Biochemist: A loop tryptophan stands out on this target, a Knr4/Smi1-like domain-containing protein from Streptosporangiaceae.

The target sequence is MADNDDAWRELLGQAPGFPTVGASEADIAEQEERLGVRLPPSYRAFLRIANGWGQGIFRPVNEIGRVRDLAPWLAELADPNPAYPIDSASDEDYFVYGDDQDPVFYRPEYLPDSILIGQFDDGDFFLNPHVISQTGEWEASFAAAWLPGVERYRSFFDLVARDMDRFKDSQPDES

The starting 65-residue minibinder is MPKLSREQLKRLKKVILGERDEEEVKEEIIEEKKEEGEEVTDSDLEEVLYYIRRLVYPERHKEGR

In silico complex, binder last:
């Protein structure tokens, strides 16, 4: 995708908090080494444009980490607990993207190793290294204390693009 | 699971938090879905409330209540 930076700049220009300051390649590589991963292409491209965005909607790359470490409520859902009657979703139910998706069909075992990258609206954004496309994109996800299940997107770019209207109103009621 | 908007789901969270009346919110959502041409039952909404309660109070799931 020769024009990923242009696509990101066009998309982010629709939202408050633009322009931004990106991370250097060295900054990103340092955090990839800390986490033991190679971050997916659309997220890396975003970080080069915006390293920290929307007053913490998306974190600076040095503040991302595993769900098990940074979002214990999500990690507890992944813990095998007989009080949770949710079975891991089948491929047929899980790999439905877009308007037909039912978030309740998620896979709890994917949550602890996912990388938390941001928070919004009492929920968390994370990237799932267990589901990787042919182009190297990781599934991107959102979970919140008001949302049964996990919303899933084909990539980080798709997550932001599909949900951009919410990011246009990215001034949380913090005061 | 019924298909609810994020705003409808957040109202159900307020019920779990004790900030809104359960029957009042369920009636609101059922009427809103009817205006959208969808039937949503009281039982459907109770299932959604069950999942939201587990998300809001996860430690209580382990107690086997």
């Amino acid at each position: 995708m020769a024009d990923n930076d242009d696509a990101w700049r066009e998309l982010l220009g629709q939202a408050p908090g633009f322009p931004t300051v990106g991370a250097s390649e060295a900054d990103i590589a340092e955090q990839e080494e800390r986490l033991g991963v190679r971050l997916p292409p659309s997220y890396r491209a975003f970080l080069r444009i915006a390293n920290g965005w929307g007053q913490g909607i998306f974190r600076p790359v040095n503040e991302i980490g595993r769900v098990r470490d940074l979002a214990p409520w999500l990690a507890e859902l992944a813990d095998p607990n007989p009080a949770y009657p949710i079975d891991s979703a089948s491929d047929e139910d899980y790999f439905v993207y877009g308007d037909d998706q039912d978030p309740v069909f998620y896979r709890p075992e994917y949550l602890p190793d996912s990388i938390l990258i941001g928070q919004f609206d009492d929920g968390d954004f994370f990237l799932n290294p267990h589901v990787i496309s042919q182009t190297g994109e990781w599934e991107a996800s959102f979970a919140a204390a008001w949302l049964p299940g996990v919303e899933r997107y084909r990539s980080f770019f798709d997550l932001v693009a599909r949900d951009m209207d919410r990011f246009k109103d990215s001034q949380p009621d913090e005061s | 699971m019924p298909k609810l908007s994020r705003e409808q789901l957040k109202r159900l969270k307020k019920v779990i938090l004790g900030e809104r009346d359960e029957e009042e919110v369920k009636e609101e959502i059922i009427e809103e879905k009817k205006e959208e041409g969808e039937e949503v039952t009281d039982s459907d909404l109770e299932e959604v409330l069950y999942y939201i309660r587990r998300l809001v109070y996860p430690e209580r799931h382990k107690e086997g209540r």

How do they meet?

Structural biologist: Every structure and outcome here is predicted, with no measured affinities behind them. That tryptophan is the target's W146, and the binder's first helix lays R6, L9, K10 and K13 against it, with acidic target residues nearby. From the third helix, Y51, I52, R54 and L55 cover a largely nonpolar surface including the target's L77, Y84 and P148. This design is our initial reference.

Biochemist: Is R6E+L55E+H61L neutral for binding?

Structural biologist: No, it's predicted to be detrimental, and no reliable binding mode emerges. R6 had paired with the target's E151 and D163, L55 lay against L77, A145 and L147, and H61 only grazed N81. Putting carboxylates near acids and nonpolar groups could be costly, but the mutations can't be separated.

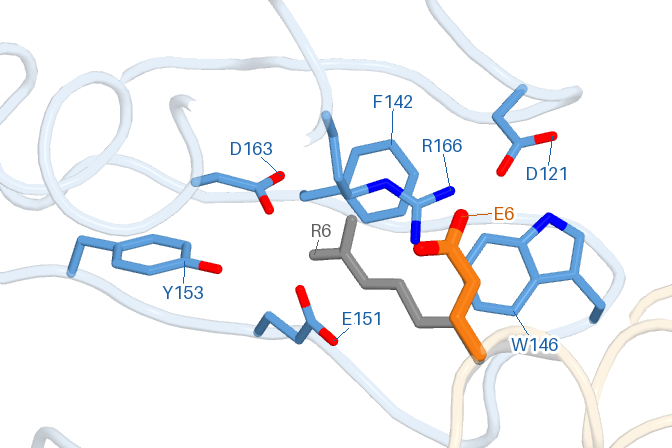
R6E laid onto the earlier pose near the target's W146, E151 and D163, with the old side chain gray, the new one orange and target residues blue. Only one of the repeated predictions is pictured each time, with dashes for its possible hydrogen bonds; some don't hold up in repeat predictions, and the text doesn't count them.

Biochemist: What's your verdict on R53W+Y57P?

Structural biologist: A predicted help, and it becomes the reference. Neither old residue held a lasting contact. Now W53 rests against the target's Y84 and P57 brushes it, so added ring contact may explain the gain. The binder's R6 also picks up D121, while K13 loses D122.

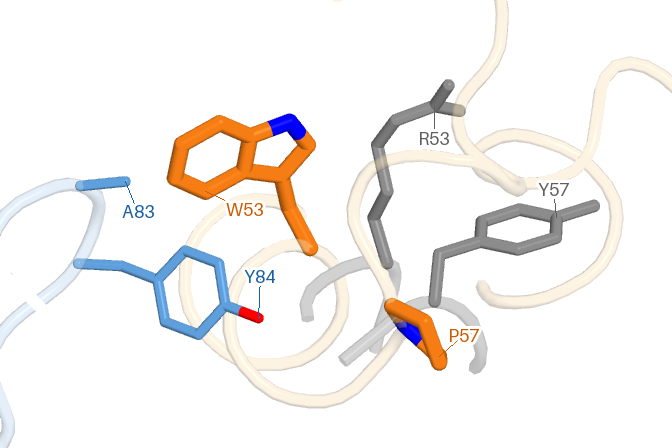
R53W and Y57P beside the target's A83 and Y84.

Biochemist: After P2V+L55M, does it bind more or less avidly?

Structural biologist: Much more avidly, by prediction, so both mutations carry forward. Position 2 stays disengaged, while M55 keeps the target's L77 and A145 and reaches G149. Flexible methionine plausibly fits better than branched leucine. However, the binder's M1 also gains a backbone hydrogen bond to D102, and V56 meets A145, so credit is uncertain.

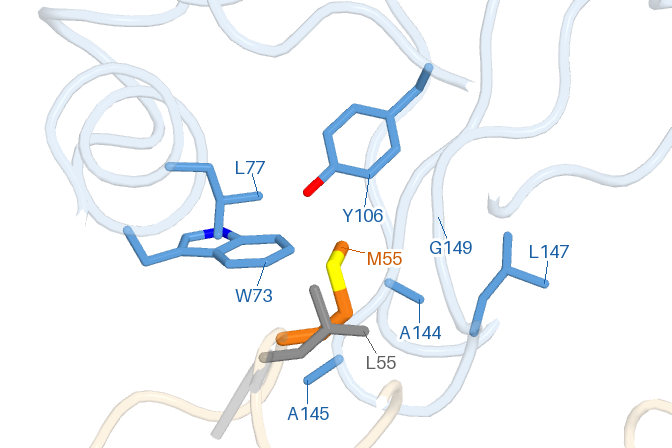
L55M among the target's L77, A145 and G149.

Biochemist: Would Y50F+W53R+H61R make it worse or better?

Structural biologist: Far worse in the model. F50 leans more on the target's Y84, but R53 only skims the ring that W53 covered, and position 61 remains free. The binder's K3 and R54 lose hydrogen bonds to Q101 and P85, though R54 gains one to L77. Losing tryptophan's broad face may contribute.

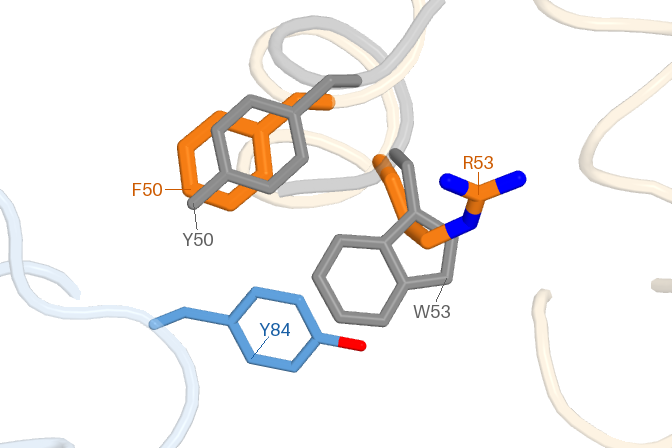
Y50F and W53R around the target's Y84.

Biochemist: Is R6M+Y51S+I52L a neutral change?

Structural biologist: No, it's predicted to be very detrimental, with no credible docking. Methionine cannot make R6's salt bridges to the target's D121 and E151, and serine is probably too small to cover V104 and P148 as Y51 did. I52L also reshapes a side chain that touched W146 and P148.

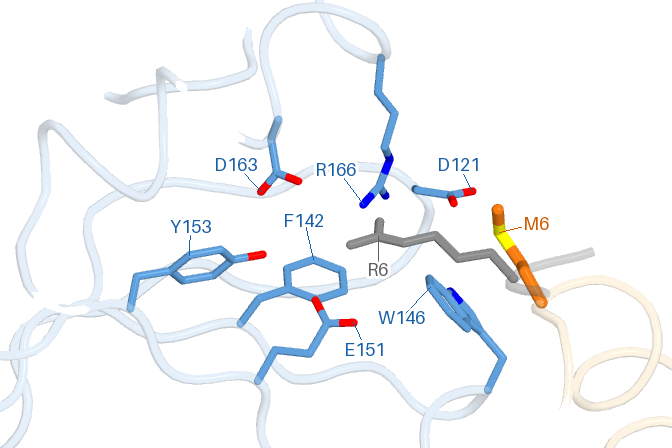
R6M near the target's D121, W146 and E151.

Biochemist: Is Y50H+M55S a help or a hindrance?

Structural biologist: A large predicted hindrance. H50 makes fuller contact with the target's Y84, but S55 retains only A145, giving up L77 and G149. Small, polar serine presumably leaves that nonpolar space underfilled.

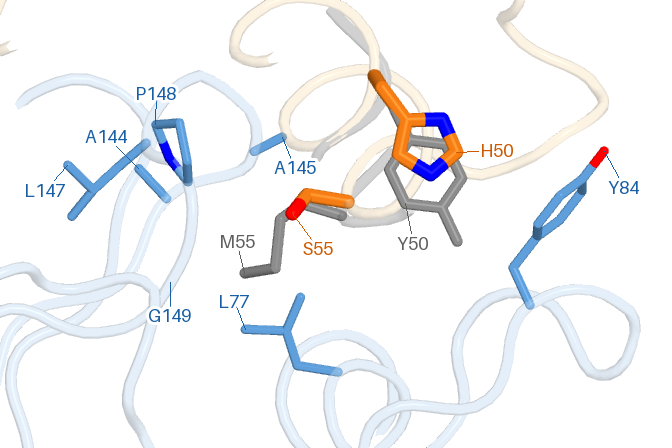
M55S and Y50H with the target's L77, Y84 and A145.

Biochemist: Does L9Q+P57L make it more or less avid?

Structural biologist: Much less, the prediction suggests. Q9 keeps the target's P148 but loses W146, whose indole probably prefers leucine's hydrocarbon to an amide. L57 drops proline's faint touch on W73. New contacts from the binder's P58 to W73 and L77, and from R6 to D163, apparently don't compensate.

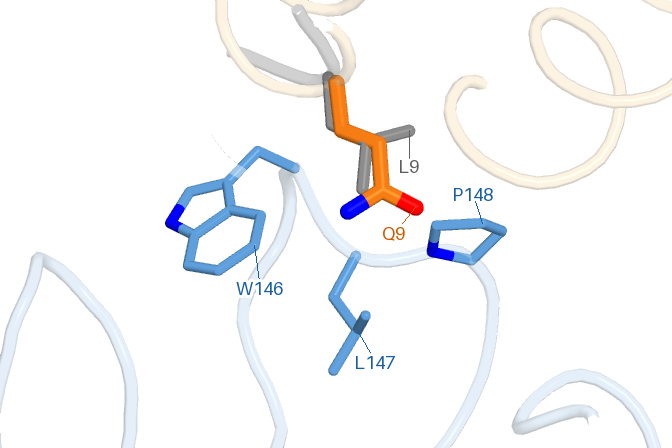
L9Q beside the target's W146 and P148.

Biochemist: Hypothetically, would L17V+E38V+S43E make it worse or better?

Structural biologist: Better, as modelled, and this becomes the reference. None of these positions engages the target before or after, so contacts don't explain the gain. An effect on the binder's own fold is conceivable.

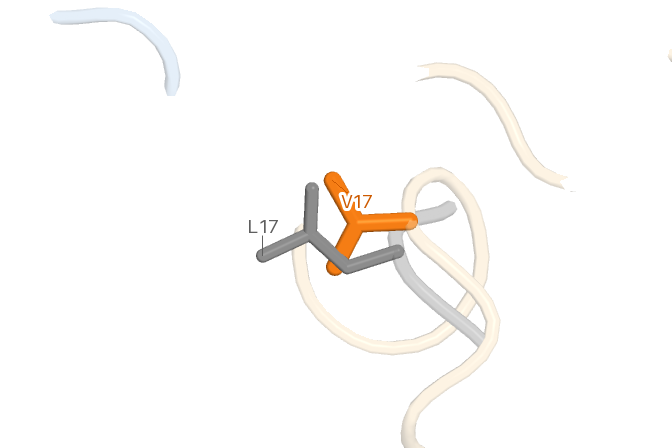
L17V, with no target residue close enough to be drawn.

Biochemist: Is L9E+R54H+P57E neutral?

Structural biologist: No, it's computed to be strongly detrimental, without a dependable pose. A charge replaces the leucine that touched the target's W146 and P148, and another replaces the proline near W73. Histidine probably lacks R54's reach, which allowed backbone hydrogen bonds to Y84 and P85 and contact with I86.

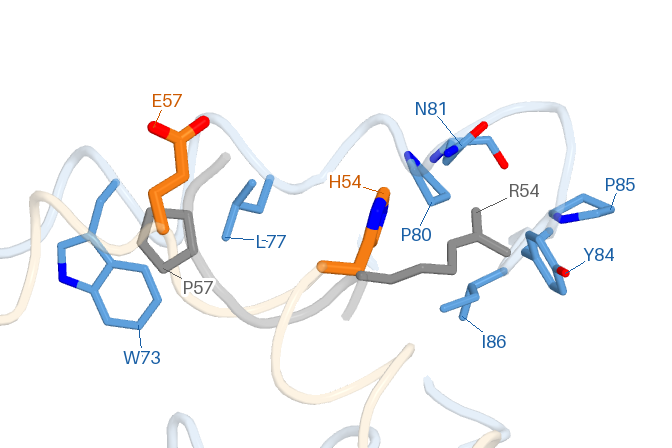
R54H and P57E near the target's W73, Y84, P85 and I86.

Biochemist: Your verdict on K10R+I52L?

Structural biologist: A predicted hindrance, despite added contacts. R10 keeps the target's D121 and W146, adding a salt bridge to D122 and a hydrogen bond to D121's backbone. L52 adds L147 to W146 and P148. The binder's R54 loses its bond to P85 while Y50 gains one, so the contacts offer no clear explanation.

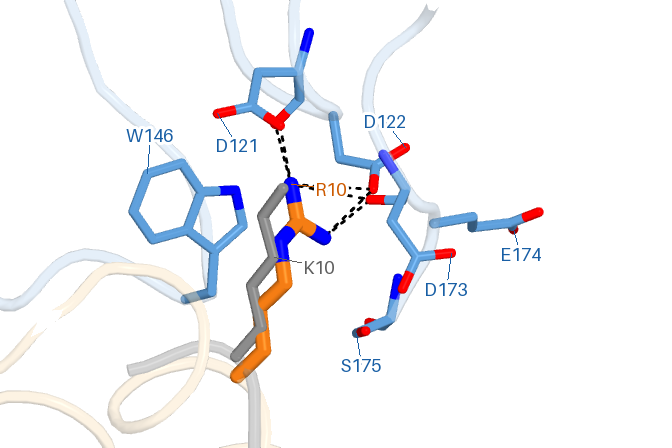
K10R with the target's D121, D122 and W146.

Biochemist: After L9Q+M55Q, is binding more or less avid?

Structural biologist: Far less, in the prediction. Q9 again loses the target's W146, and the binder's V56 leaves A145. Q55 still touches L77 and hydrogen-bonds to the backbone of A144, A145, L147 and G149, but such bonds may not repay the cost of stripping water from an amide.

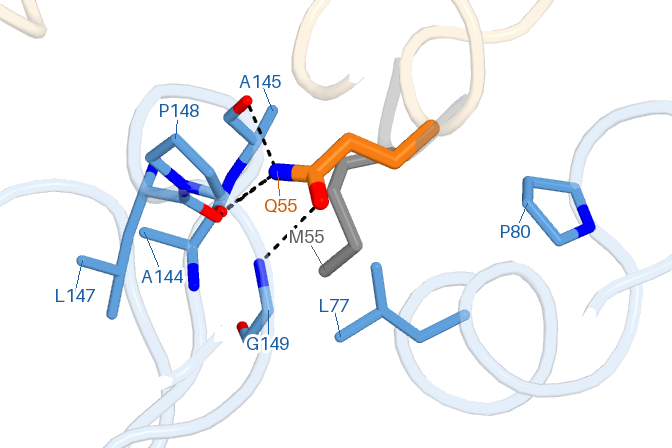
M55Q beside the target's L77 and the loop from A144 to G149.

Biochemist: Would K3N+R6L leave it worse or better?

Structural biologist: Much worse, as computed. N3 loses lysine's hydrogen bond to the target's Q101 backbone. L6 still touches W146 but gives up R166 and the salt bridges to D121 and E151. Either loss could contribute.

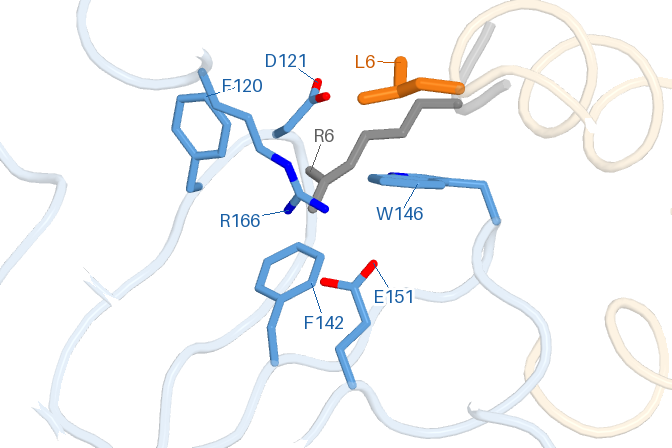
R6L near the target's D121, W146, E151 and R166.

Biochemist: Is K10M+I52F neutral?

Structural biologist: No, it's predicted to be highly detrimental. M10 stays against the target's W146 but cannot pair with D121. F52 still meets W146 and P148, yet the binder shifts, and its R6 leaves E151 and R166 for D122. The bulkier ring, the missing charge or both may unsettle the fit.

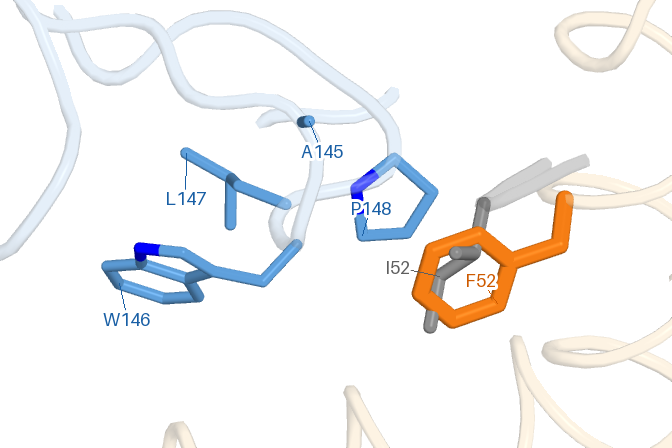
I52F against the target's W146 and P148.

Biochemist: Does K10R+Y50F help or hinder?

Structural biologist: It's expected to hinder. R10 reproduces lysine's contacts with the target's D121 and W146, and F50 sits more fully on Y84. Meanwhile the binder's R54 loses its backbone bonds to Y84 and P85, a possible cause.

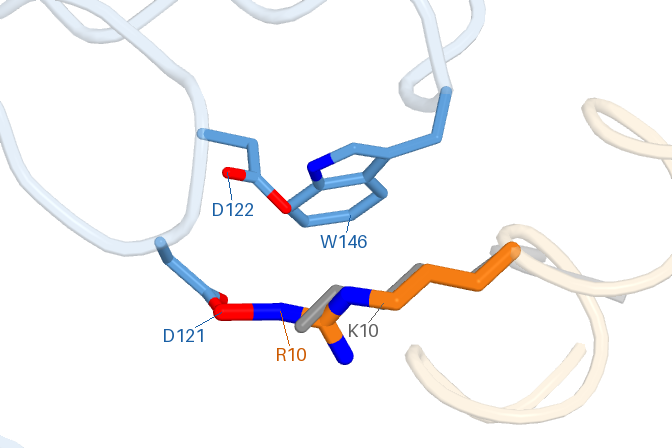
K10R beside the target's D121, D122 and W146.

Biochemist: And with R6A+K10R, more or less avid?

Structural biologist: Less, according to the model. A6 keeps only the target's W146, and the binder's I52 slips off that ring. R10 bridges both D121 and D122, which apparently doesn't offset those losses. Every design containing K10R falls short, though it never appears alone.

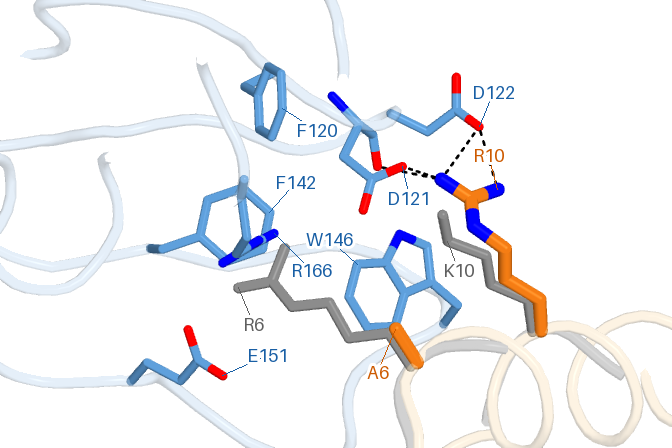
R6A and K10R near the target's D121, D122, W146 and E151.

Biochemist: Would Y51L+P57Y be worse or better?

Structural biologist: Worse, by prediction. L51 still meets the target's V104 and P148, perhaps less snugly than a flat ring. Y57 loses the light contact with W73, and the binder's R54 drops its hydrogen bond to Y84.

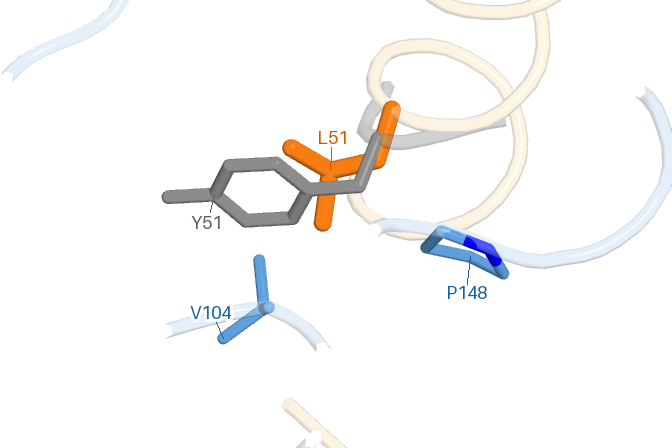
Y51L against the target's V104 and P148.

Biochemist: Is L9W+M55I a neutral change?

Structural biologist: No, the predicted penalty is large, and the binder can't be placed reliably. Tryptophan may be too bulky where L9 met the target's W146 and P148, and branched isoleucine may not follow M55's path among L77, A145 and G149. Being hydrophobic seems insufficient without the shape to match.

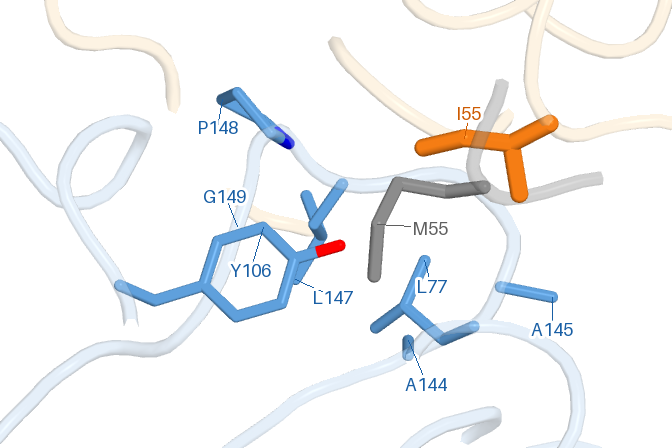
M55I among the target's L77, A145 and G149.

Biochemist: What's the verdict on R6E+W53R+R54W?

Structural biologist: A major predicted hindrance, with no trustworthy complex. The charge facing the target's D121 and E151 is reversed, and both W53 and R54 are replaced beside Y84. Swapping tryptophan and arginine preserves composition, but probably not the geometry needed for ring contact and backbone bonds.

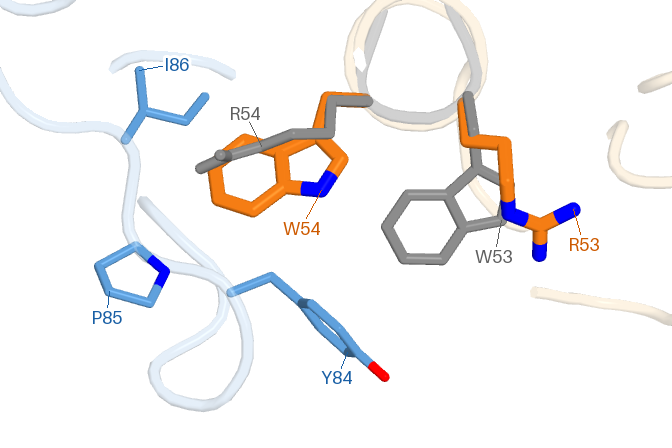
R54W and W53R laid onto the earlier pose beside the target's Y84, P85 and I86.

Biochemist: After R6E+Y50W+Y51H, does it bind more or less avidly?

Structural biologist: Apparently neither; predicted binding is about unchanged, so the reference stays. E6 loses the salt bridges and sits near the target's like-charged D121, but keeps W146. W50 covers Y84 and I86, H51 retains V104 and P148, and the binder's K13 and R60 pair with D122. Those gains may compensate, so R6 isn't indispensable in every context.

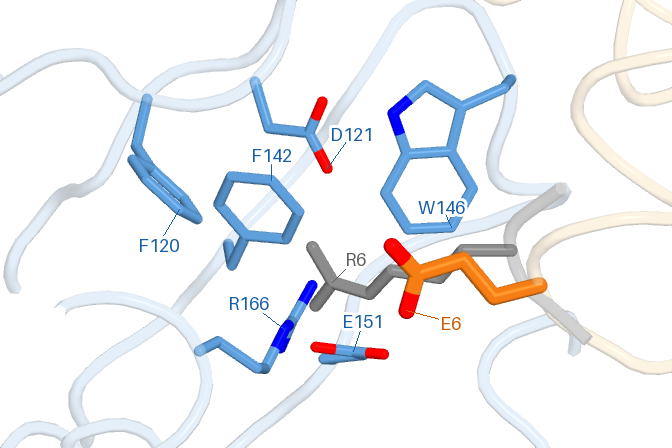
R6E near the target's D121, W146, E151 and R166.

Biochemist: Which design is best overall?

Structural biologist: The one carrying P2V+L17V+E38V+S43E+R53W+L55M+Y57P. It has a confidently modelled interface and is predicted to bind far better than the start.

Its sequence is MVKLSREQLKRLKKVIVGERDEEEVKEEIIEEKKEEGVEVTDEDLEEVLYYIWRMVPPERHKEGR

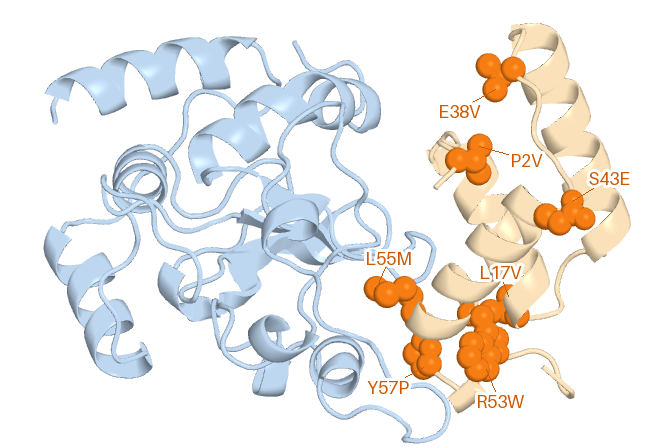
The final complex, with the target pale blue, the binder pale orange and side chains that differ from the start as orange spheres.

Biochemist: So what does this target want from a binder?

Structural biologist: The predictions favor well-fitted nonpolar side chains around the target's W146 and P148: leucine at binder position 9, isoleucine at 52 and a ring at 51, which also covers V104. They favor flexible methionine at 55, against L77, A145 and G149, and W53 beside Y84, with R54 bonding to that loop's backbone. At the edges, they favor R6 and K10 facing the acidic patch around D121, and K3 reaching Q101.

They argue against polar residues at 9 or 55, extra bulk at 9 or 52, and removing those positive charges without compensation. Since the mutations always come in groups, each preference is an inference, and additional contacts alone don't ensure better predicted binding.